The starting design was a nanobody modelled against a response regulatory domain-containing protein from Sulfobacillus thermosulfidooxidans. It met the target side-on, using its framework alongside CDR2 and CDR3. Structures and outcomes were all computed, each effect being judged from a predicted interface and none measured in a laboratory.

Target sequence: MAIPGLVLIAEPQLMLHDLWASQLNALGLAWELVDPVKTLTNSQISEAQWLLLDASFGLEQVPAWLRAYPSLHVIVMSWDKEIQDFLPSHDRLSFLNKSSLKNRAALTQIFSHTTTSSL

Starting nanobody: EVQLLESGGGLVQPGGSLRLSCAASGRTLSLFGLAWFRQAPGKERELVSEITPNGSTNYADSVKGRFTISRDNSKNTLYLQMNSLKPEDTAVYYCNALPFLLDLLDNYWGQGTLVTVSS

Predicted structure:
């Protein structure tokens, strides 16, 4: 099954950039490393389907981004798995524990899950 | 297998300086990516600075020019020199070690050291 679209990656740890590239390349996904504030004010974001957002960039703007970009799926990621408990329920919002970054099956599930969450 | 212990936190006035240390035991850190993270009350844990095994460094924009990360492999210790401290630097500071091993993302954290910047 084809995995959709462009993935924007807001990852503050430069040490993880090659690992993100390797994992997303293996899934056949196009990707771009971004500053989420700067990029989400840019018309190029309308072509993205996914935002991998490290929670340290703040979560308060996520509802506004989901409203502004109705095709965008946001994946909040953190080393702290308790962050998941504070996320609002939304069919285009999910969580990734960063300890799972090398788990190809977990990543496949997250990027494959968009069409089933509405029911 | 790796234990990290931070020290050097405390109370300091705005404009002051502190130096944080992170001593490692169990394994030498020479092949690890090392980082400082911080978490202020009510905020997400955020990257402050990182240093790769080959010495490349990265800093959060909020601390660039004020903080300096360094490592001393002979002492198995990571340092953070914090100058020109501001109240917004108040947080628990955590040491982090990430091995550059293939297929493993074993992440080690210290217990944290509190830095309070207040007059």
């Amino acid at each position: 099954m084809a995995i959709p679209g462009l993935v924007l990656i807001a990852e503050p740890q430069l040490m993880l950039h090659d690992l993100w590239a390797s994992q997303l390349n293996a899934l056949g996904l196009a990707w771009e490393l971004v500053d989420p504030v700067k990029t989400l004010t840019n018309s190029q974001i309308s072509e993205a389907q996914w935002l991998l957002l490290d929670a340290s960039f703040g979560l308060e703007q996520v509802p506004a981004w989901l409203r502004a970009y109705p095709s965008l799926h946001v994946i909040v990621m953190s080393w702290d798995k308790e962050i998941q408990d504070f996320l609002p329920s939304h069919d285009r919002l999910s969580f990734l524990n960063k300890s799972s970054l090398k788990n190809r099956a977990a990543l496949t599930q997250i990027f494959s899950h968009t069409t089933t969450s509405s029911l | 297998e790796v234990q990290l212990l931070e020290s050097g936190g405390g109370l300091v006035q705005p404009g002051g300086s502190l130096r944080l240390s992170c001593a490692a035991s169990g394994r030498t850190l020479s092949l690890f990516g090392l980082a400082w993270f911080r978490q202020a009350p009510g905020k997400e844990r955020e990257l402050v600075s990182e240093i790769t095994p080959n010495g490349s460094t990265n800093y959060a924009d909020s601390v660039k020019g004020r903080f300096t990360i360094s490592r001393d492999n002979s002492k198995n210790t990571l340092y953070l020199q914090m100058n020109s401290l501001k109240p917004e630097d108040t947080a628990v500071y955590y040491c982090n070690a990430l091995p550059f091993l293939l297929d493993l993302l074993d992440n080690y954290w210290g217990q944290g050291t509190l830095v309070t910047v207040s007059s």

Numbering runs sequentially along each chain, not by an antibody scheme, and all mutations are in the binder. The binder's Phe37, Leu47, Glu50, Asn58 and Phe100 gathered around the target's Pro12 to Met15, where a loop enters a helix. Its Leu105, Asn107 and Trp109 lay against target Trp79, while its Leu101 backbone hydrogen-bonded to target Lys102.

## Step 1: Asn58Phe

With Asn58Phe in CDR2, the modelled interface deteriorated sharply. The asparagine had hydrogen-bonded to the backbone of target Pro12 and rested against target Leu14. The variant could not be placed reliably, perhaps because a phenyl ring is bulkier and cannot supply that bond.

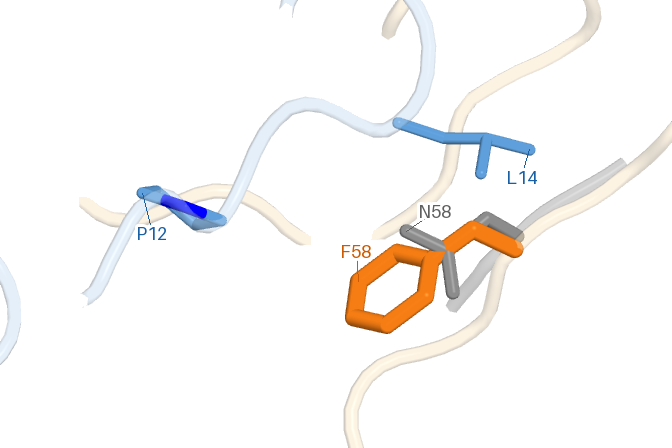
Asn58Phe beside target Pro12 and Leu14, with the old side chain gray, the new one orange and target residues blue. Only one of the repeated predictions is pictured each time, with dashes for its possible hydrogen bonds; only those that persist from model to model count as bonds in the text.

## Step 2: Leu105Glu

Leu105Glu in CDR3 left the modelled interface essentially unchanged. Leucine's packing against target Leu19, Trp79, Leu101 and Lys102 gave way to a backbone hydrogen bond with that lysine. The binder's Leu101 lost its own bond there, while its Glu44 reached target Ile83. These exchanges may have balanced out, and leucine was retained.

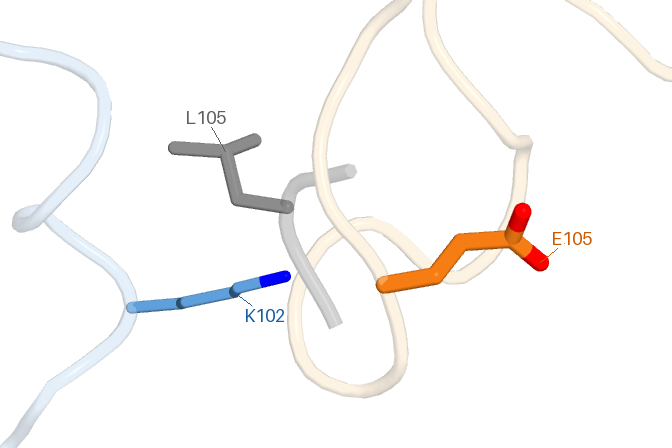
Leu105Glu near target Lys102, with the old binder laid onto the new pose.

## Step 3: Asn107Gly

The modelled interface deteriorated on introducing Asn107Gly into CDR3, and the pose became uncertain. Glycine removed a side chain that had leaned on target Trp79, and may also have loosened the loop.

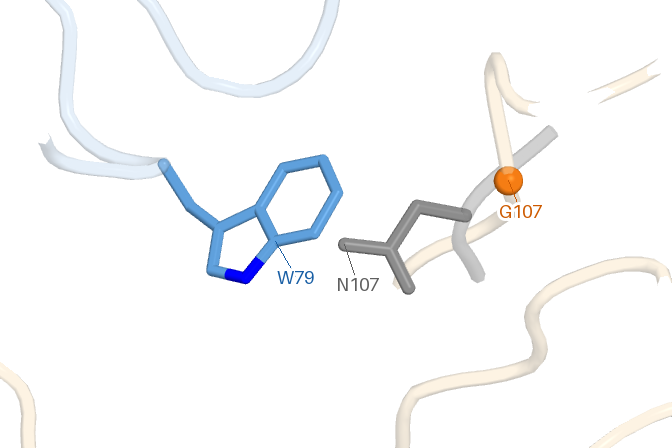
Asn107Gly next to target Trp79.

## Step 4: Leu104Trp

Leu104Trp, also in CDR3, made no appreciable difference to the modelled interface. Leucine had only grazed target Lys102, whereas tryptophan spread across the target's Ser99 to Lys102. Extra contact with this loop was evidently not enough, and the mutation was dropped.

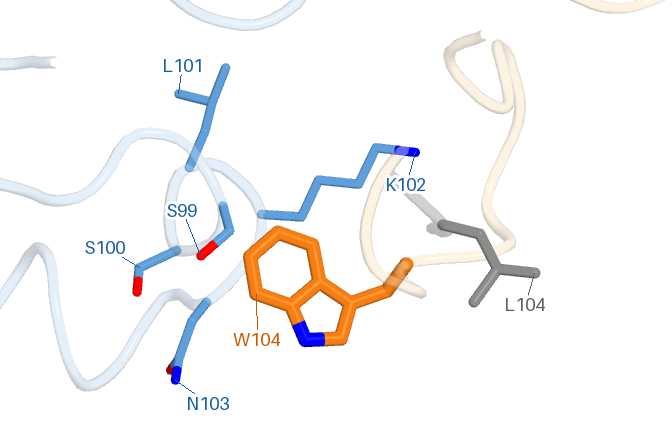
Leu104Trp alongside target residues Ser99 to Asn103.

## Step 5: Asn96Arg

Asn96Arg, at the base of CDR3, caused the modelled interface to deteriorate severely. No dependable pose emerged. The asparagine had no persistent target contact, so lost interactions do not explain this; a long, charged side chain may simply not have fitted.

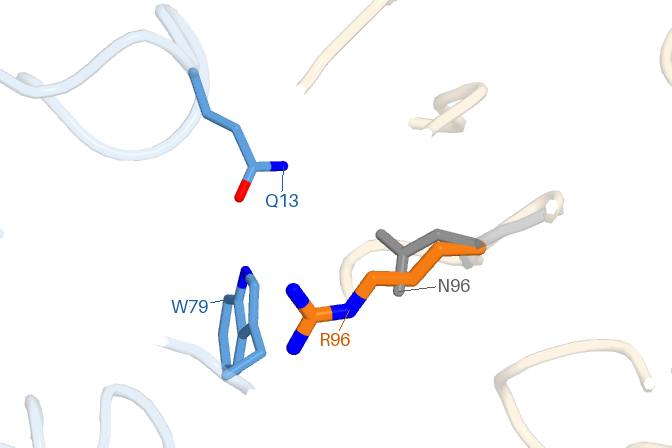
Asn96Arg near target Gln13 and Trp79, with the variant laid onto the earlier pose.

## Step 6: Glu50Val

After Glu50Val in CDR2, the modelled interface deteriorated greatly. Glutamate had lain along target Gln13, Leu14 and Met15, hydrogen-bonding to the backbone of the last two. The first turn of a helix often exposes amide groups that suit a carboxylate. Valine cannot accept such bonds, which probably explains why no convincing pose remained.

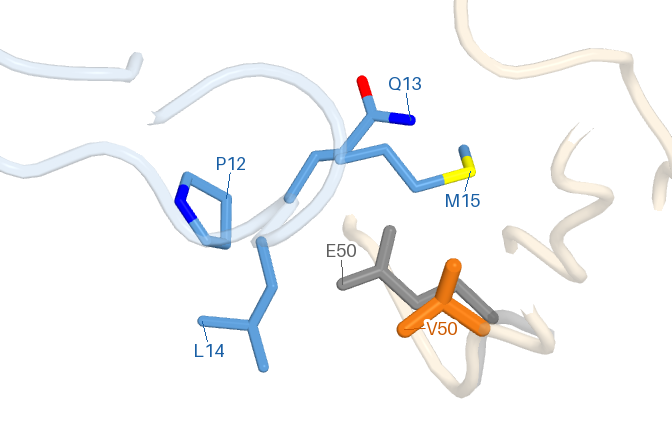
Glu50Val by target Pro12 to Met15, with the variant laid onto the earlier pose.

## Step 7: Glu50Met

Glu50Met likewise made the modelled interface deteriorate sharply, leaving the binder without a settled position. Methionine approximates glutamate's reach but lacks its carboxylate, suggesting that the bonds to the target backbone mattered more than side-chain length.

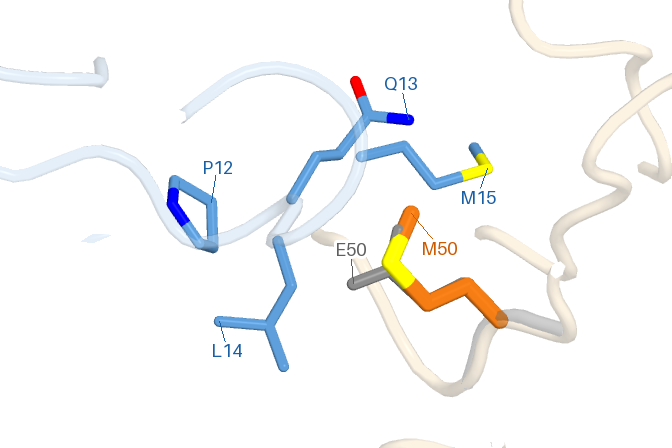
Glu50Met by target Pro12 to Met15, with the variant laid onto the earlier pose.

## Step 8: Asn107Trp

With Asn107Trp, the modelled interface improved, and this variant became the best design so far. Where asparagine had met only target Trp79, the indole also reached target Ser99 and Lys102. The pose shifted: binder Arg45 formed a salt bridge and a backbone hydrogen bond with target Asp80, and binder Glu44 met target Ile83, although binder Leu101 lost its bond to target Lys102. The gain may have come from both the broader packing and the repositioning.

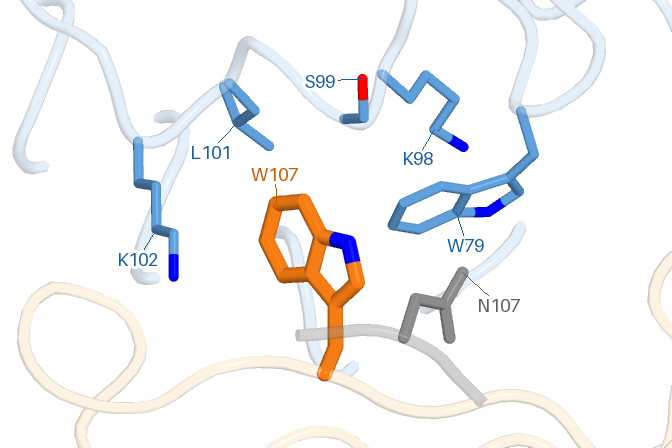
Asn107Trp among target Trp79, Lys98, Ser99, Leu101 and Lys102.

## Step 9: Gly33Lys, Ala35Ser and Leu102Ile

Gly33Lys and Ala35Ser in CDR1, combined with Leu102Ile in CDR3, made the modelled interface deteriorate heavily. Both CDR1 residues had brushed target Met15, and the leucine had contacted target Leu19. The variant had no reliable pose. Crowding by lysine is plausible, but the three effects could not be separated.

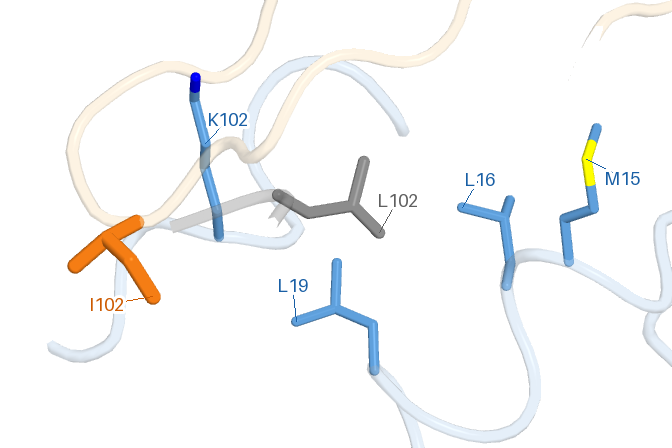
Leu102Ile near target Met15, Leu16, Leu19 and Lys102, with the variant laid onto the earlier pose.

## Step 10: Asn96Thr

The modelled interface deteriorated with Asn96Thr. In the best design so far, this asparagine hydrogen-bonded to target Gln13, whereas threonine made no lasting contact. Binder Leu98 also left target Leu16, despite new packing elsewhere. The lost bond may have contributed, although arginine had been unfavorable here even without that bond to lose.

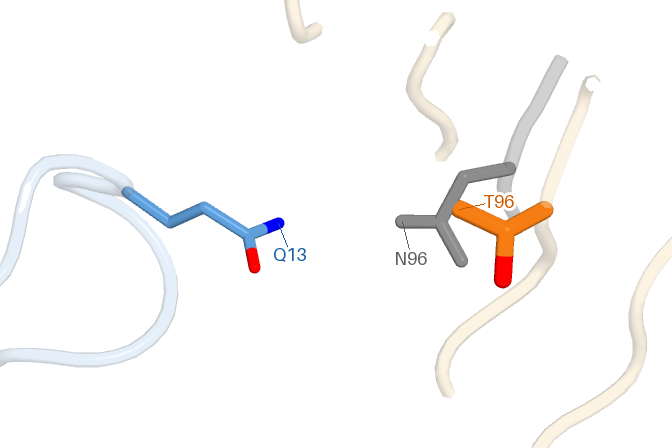
Asn96Thr near target Gln13.

## Step 11: Glu50Val, Leu98Lys and Trp107Phe

When Glu50Val was combined with Leu98Lys and Trp107Phe, the modelled interface deteriorated drastically. No credible pose was found. The variant removed the glutamate's hydrogen bonds, put a charge where leucine had met target Met15 and Leu16, and shrank the ring beside target Trp79. Glu50Val alone had been highly damaging, so little could be inferred about the other two.

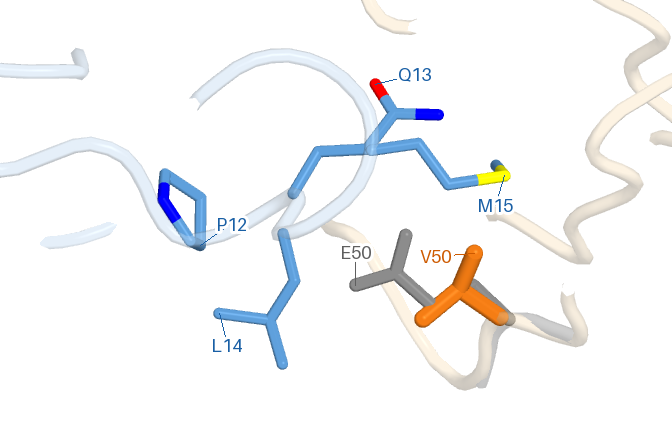
Glu50Val by target Pro12 to Met15, with the variant laid onto the earlier pose.

## Step 12: Thr52Leu

Thr52Leu in CDR2 improved the modelled interface and was carried forward. Threonine had scarcely reached target Met15, but leucine settled against both it and target Leu14. Binder Pro53 also gained packing with that methionine, while binder Glu50 lost it. The longer, nonpolar side chain probably covered this hydrophobic patch better.

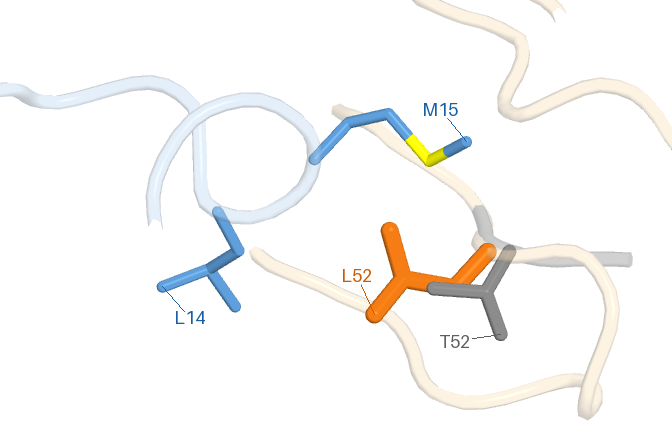
Thr52Leu against target Leu14 and Met15.

## Step 13: Asn54Asp, Phe100Ile and Leu102Asp

Under Asn54Asp, Phe100Ile and Leu102Asp together, the modelled interface deteriorated. Binder position 54 remained out of steady contact, and the isoleucine engaged target Met15 more than phenylalanine had. The aspartate at 102, however, gave up leucine's packing on target Leu16 and Leu19, and binder Leu52 slipped off target Leu14. Reduced hydrophobic cover may have been responsible, but no mutation was isolated.

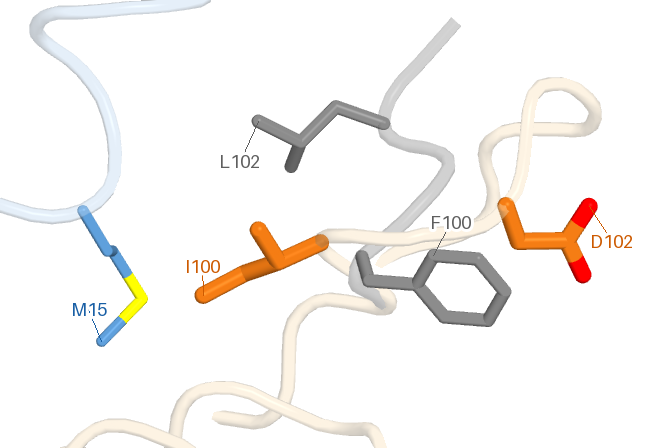
Leu102Asp and Phe100Ile with target Met15, the old binder laid onto the new pose.

## Step 14: Pro99Arg, Leu102Ser and Trp107Asn

Under Pro99Arg, Leu102Ser and Trp107Asn together, the modelled interface improved, giving a new best design so far. The arginine, like proline, only skimmed target Met15. The serine exchanged packing on target Leu16 and Leu19 for a backbone hydrogen bond to target Lys102, and the restored asparagine kept contact only with target Trp79.

Binder Leu98 gained packing with target Trp79 and binder Phe100 with target Met15, while binder Asn96 lost its hydrogen bond. CDR3 may have resettled favorably, though no single mutation could be credited. Neither tryptophan at 107 nor leucine at 102 was indispensable.

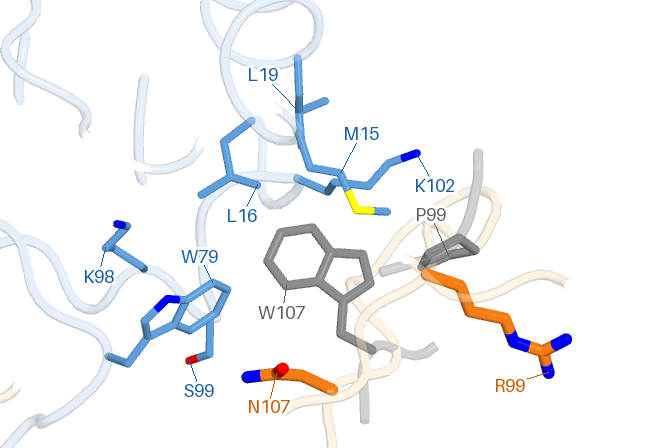
Trp107Asn and Pro99Arg with target Met15, Leu16, Leu19, Trp79, Lys98, Ser99 and Lys102.

## Step 15: Gly33Phe

Gly33Phe brought a steep deterioration of the modelled interface. The ring pressed against target Met15, which glycine had hardly touched, but binder Leu52 lost target Leu14 and binder Asp61 lost its salt bridge to target Lys38. Bulk here probably displaced neighboring contacts, consistent with the earlier lysine-containing variant.

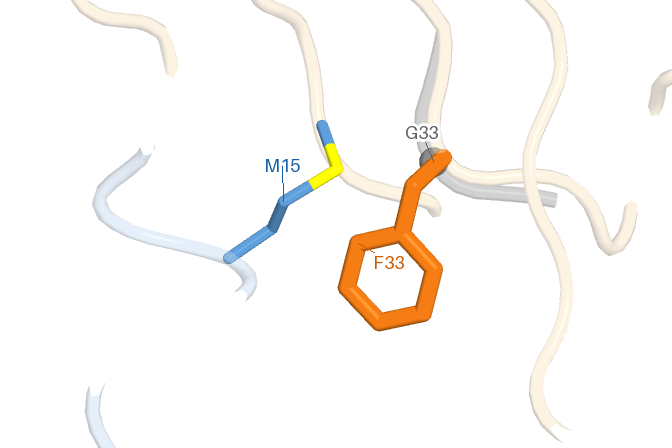
Gly33Phe against target Met15.

## Step 16: Leu98Phe

With Leu98Phe, the modelled interface deteriorated markedly. Phenylalanine kept leucine's contacts with target Met15 and Trp79 and added target Leu16, but binder Phe100 lost its packing on both Met15 and Leu16. The two rings may have competed for the same surface.

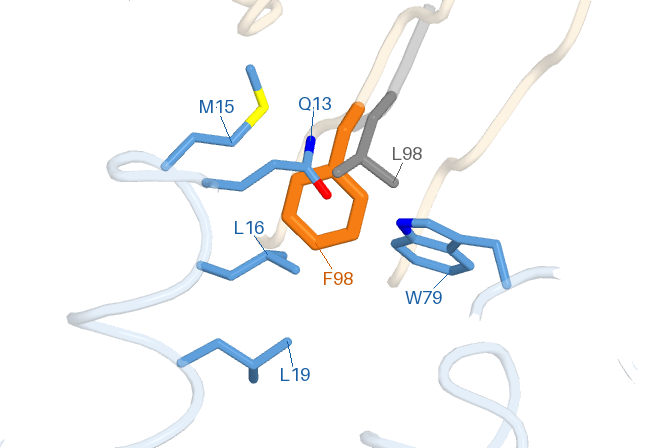
Leu98Phe among target Gln13, Met15, Leu16, Leu19 and Trp79.

## The final design

The best design overall came from step 14 and differed from the start by Thr52Leu, Pro99Arg and Leu102Ser. Its modelled interface was greatly improved and confidently predicted.

Final nanobody: EVQLLESGGGLVQPGGSLRLSCAASGRTLSLFGLAWFRQAPGKERELVSEILPNGSTNYADSVKGRFTISRDNSKNTLYLQMNSLKPEDTAVYYCNALRFLSDLLDNYWGQGTLVTVSS

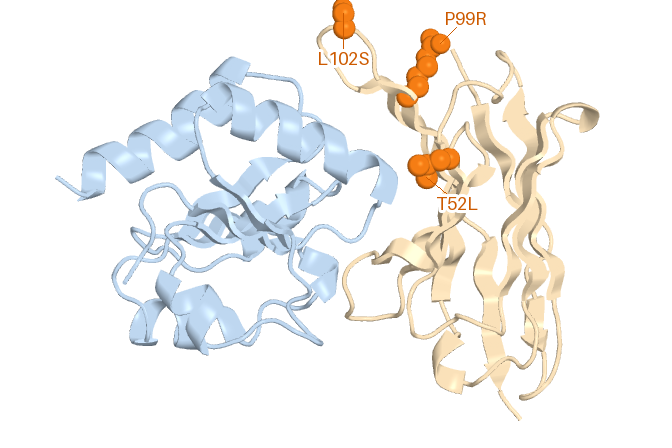
The final complex, with the target pale blue, the binder pale orange and side chains differing from the start as orange spheres.

The predictions favored a binder that satisfied the backbone of target Pro12, Leu14 and Met15 through polar side chains, Asn58 and Glu50, and covered the adjacent hydrophobic surface with Leu52, Leu98 and Phe100. Target Trp79 was surrounded by binder Phe37, Leu98, Leu105, Asn107 and Trp109, while target Lys102 bonded to the CDR3 backbone at positions 101 and 102.

In the binder, the predictions favored keeping glycine at 33, asparagine at 96 and a side chain at 107, whereas 104 and 105 each tolerated a substitution. They weighed against nonpolar replacements at 50 or 58, and against phenylalanine at 33 or 98, where added contact came at the expense of neighboring residues.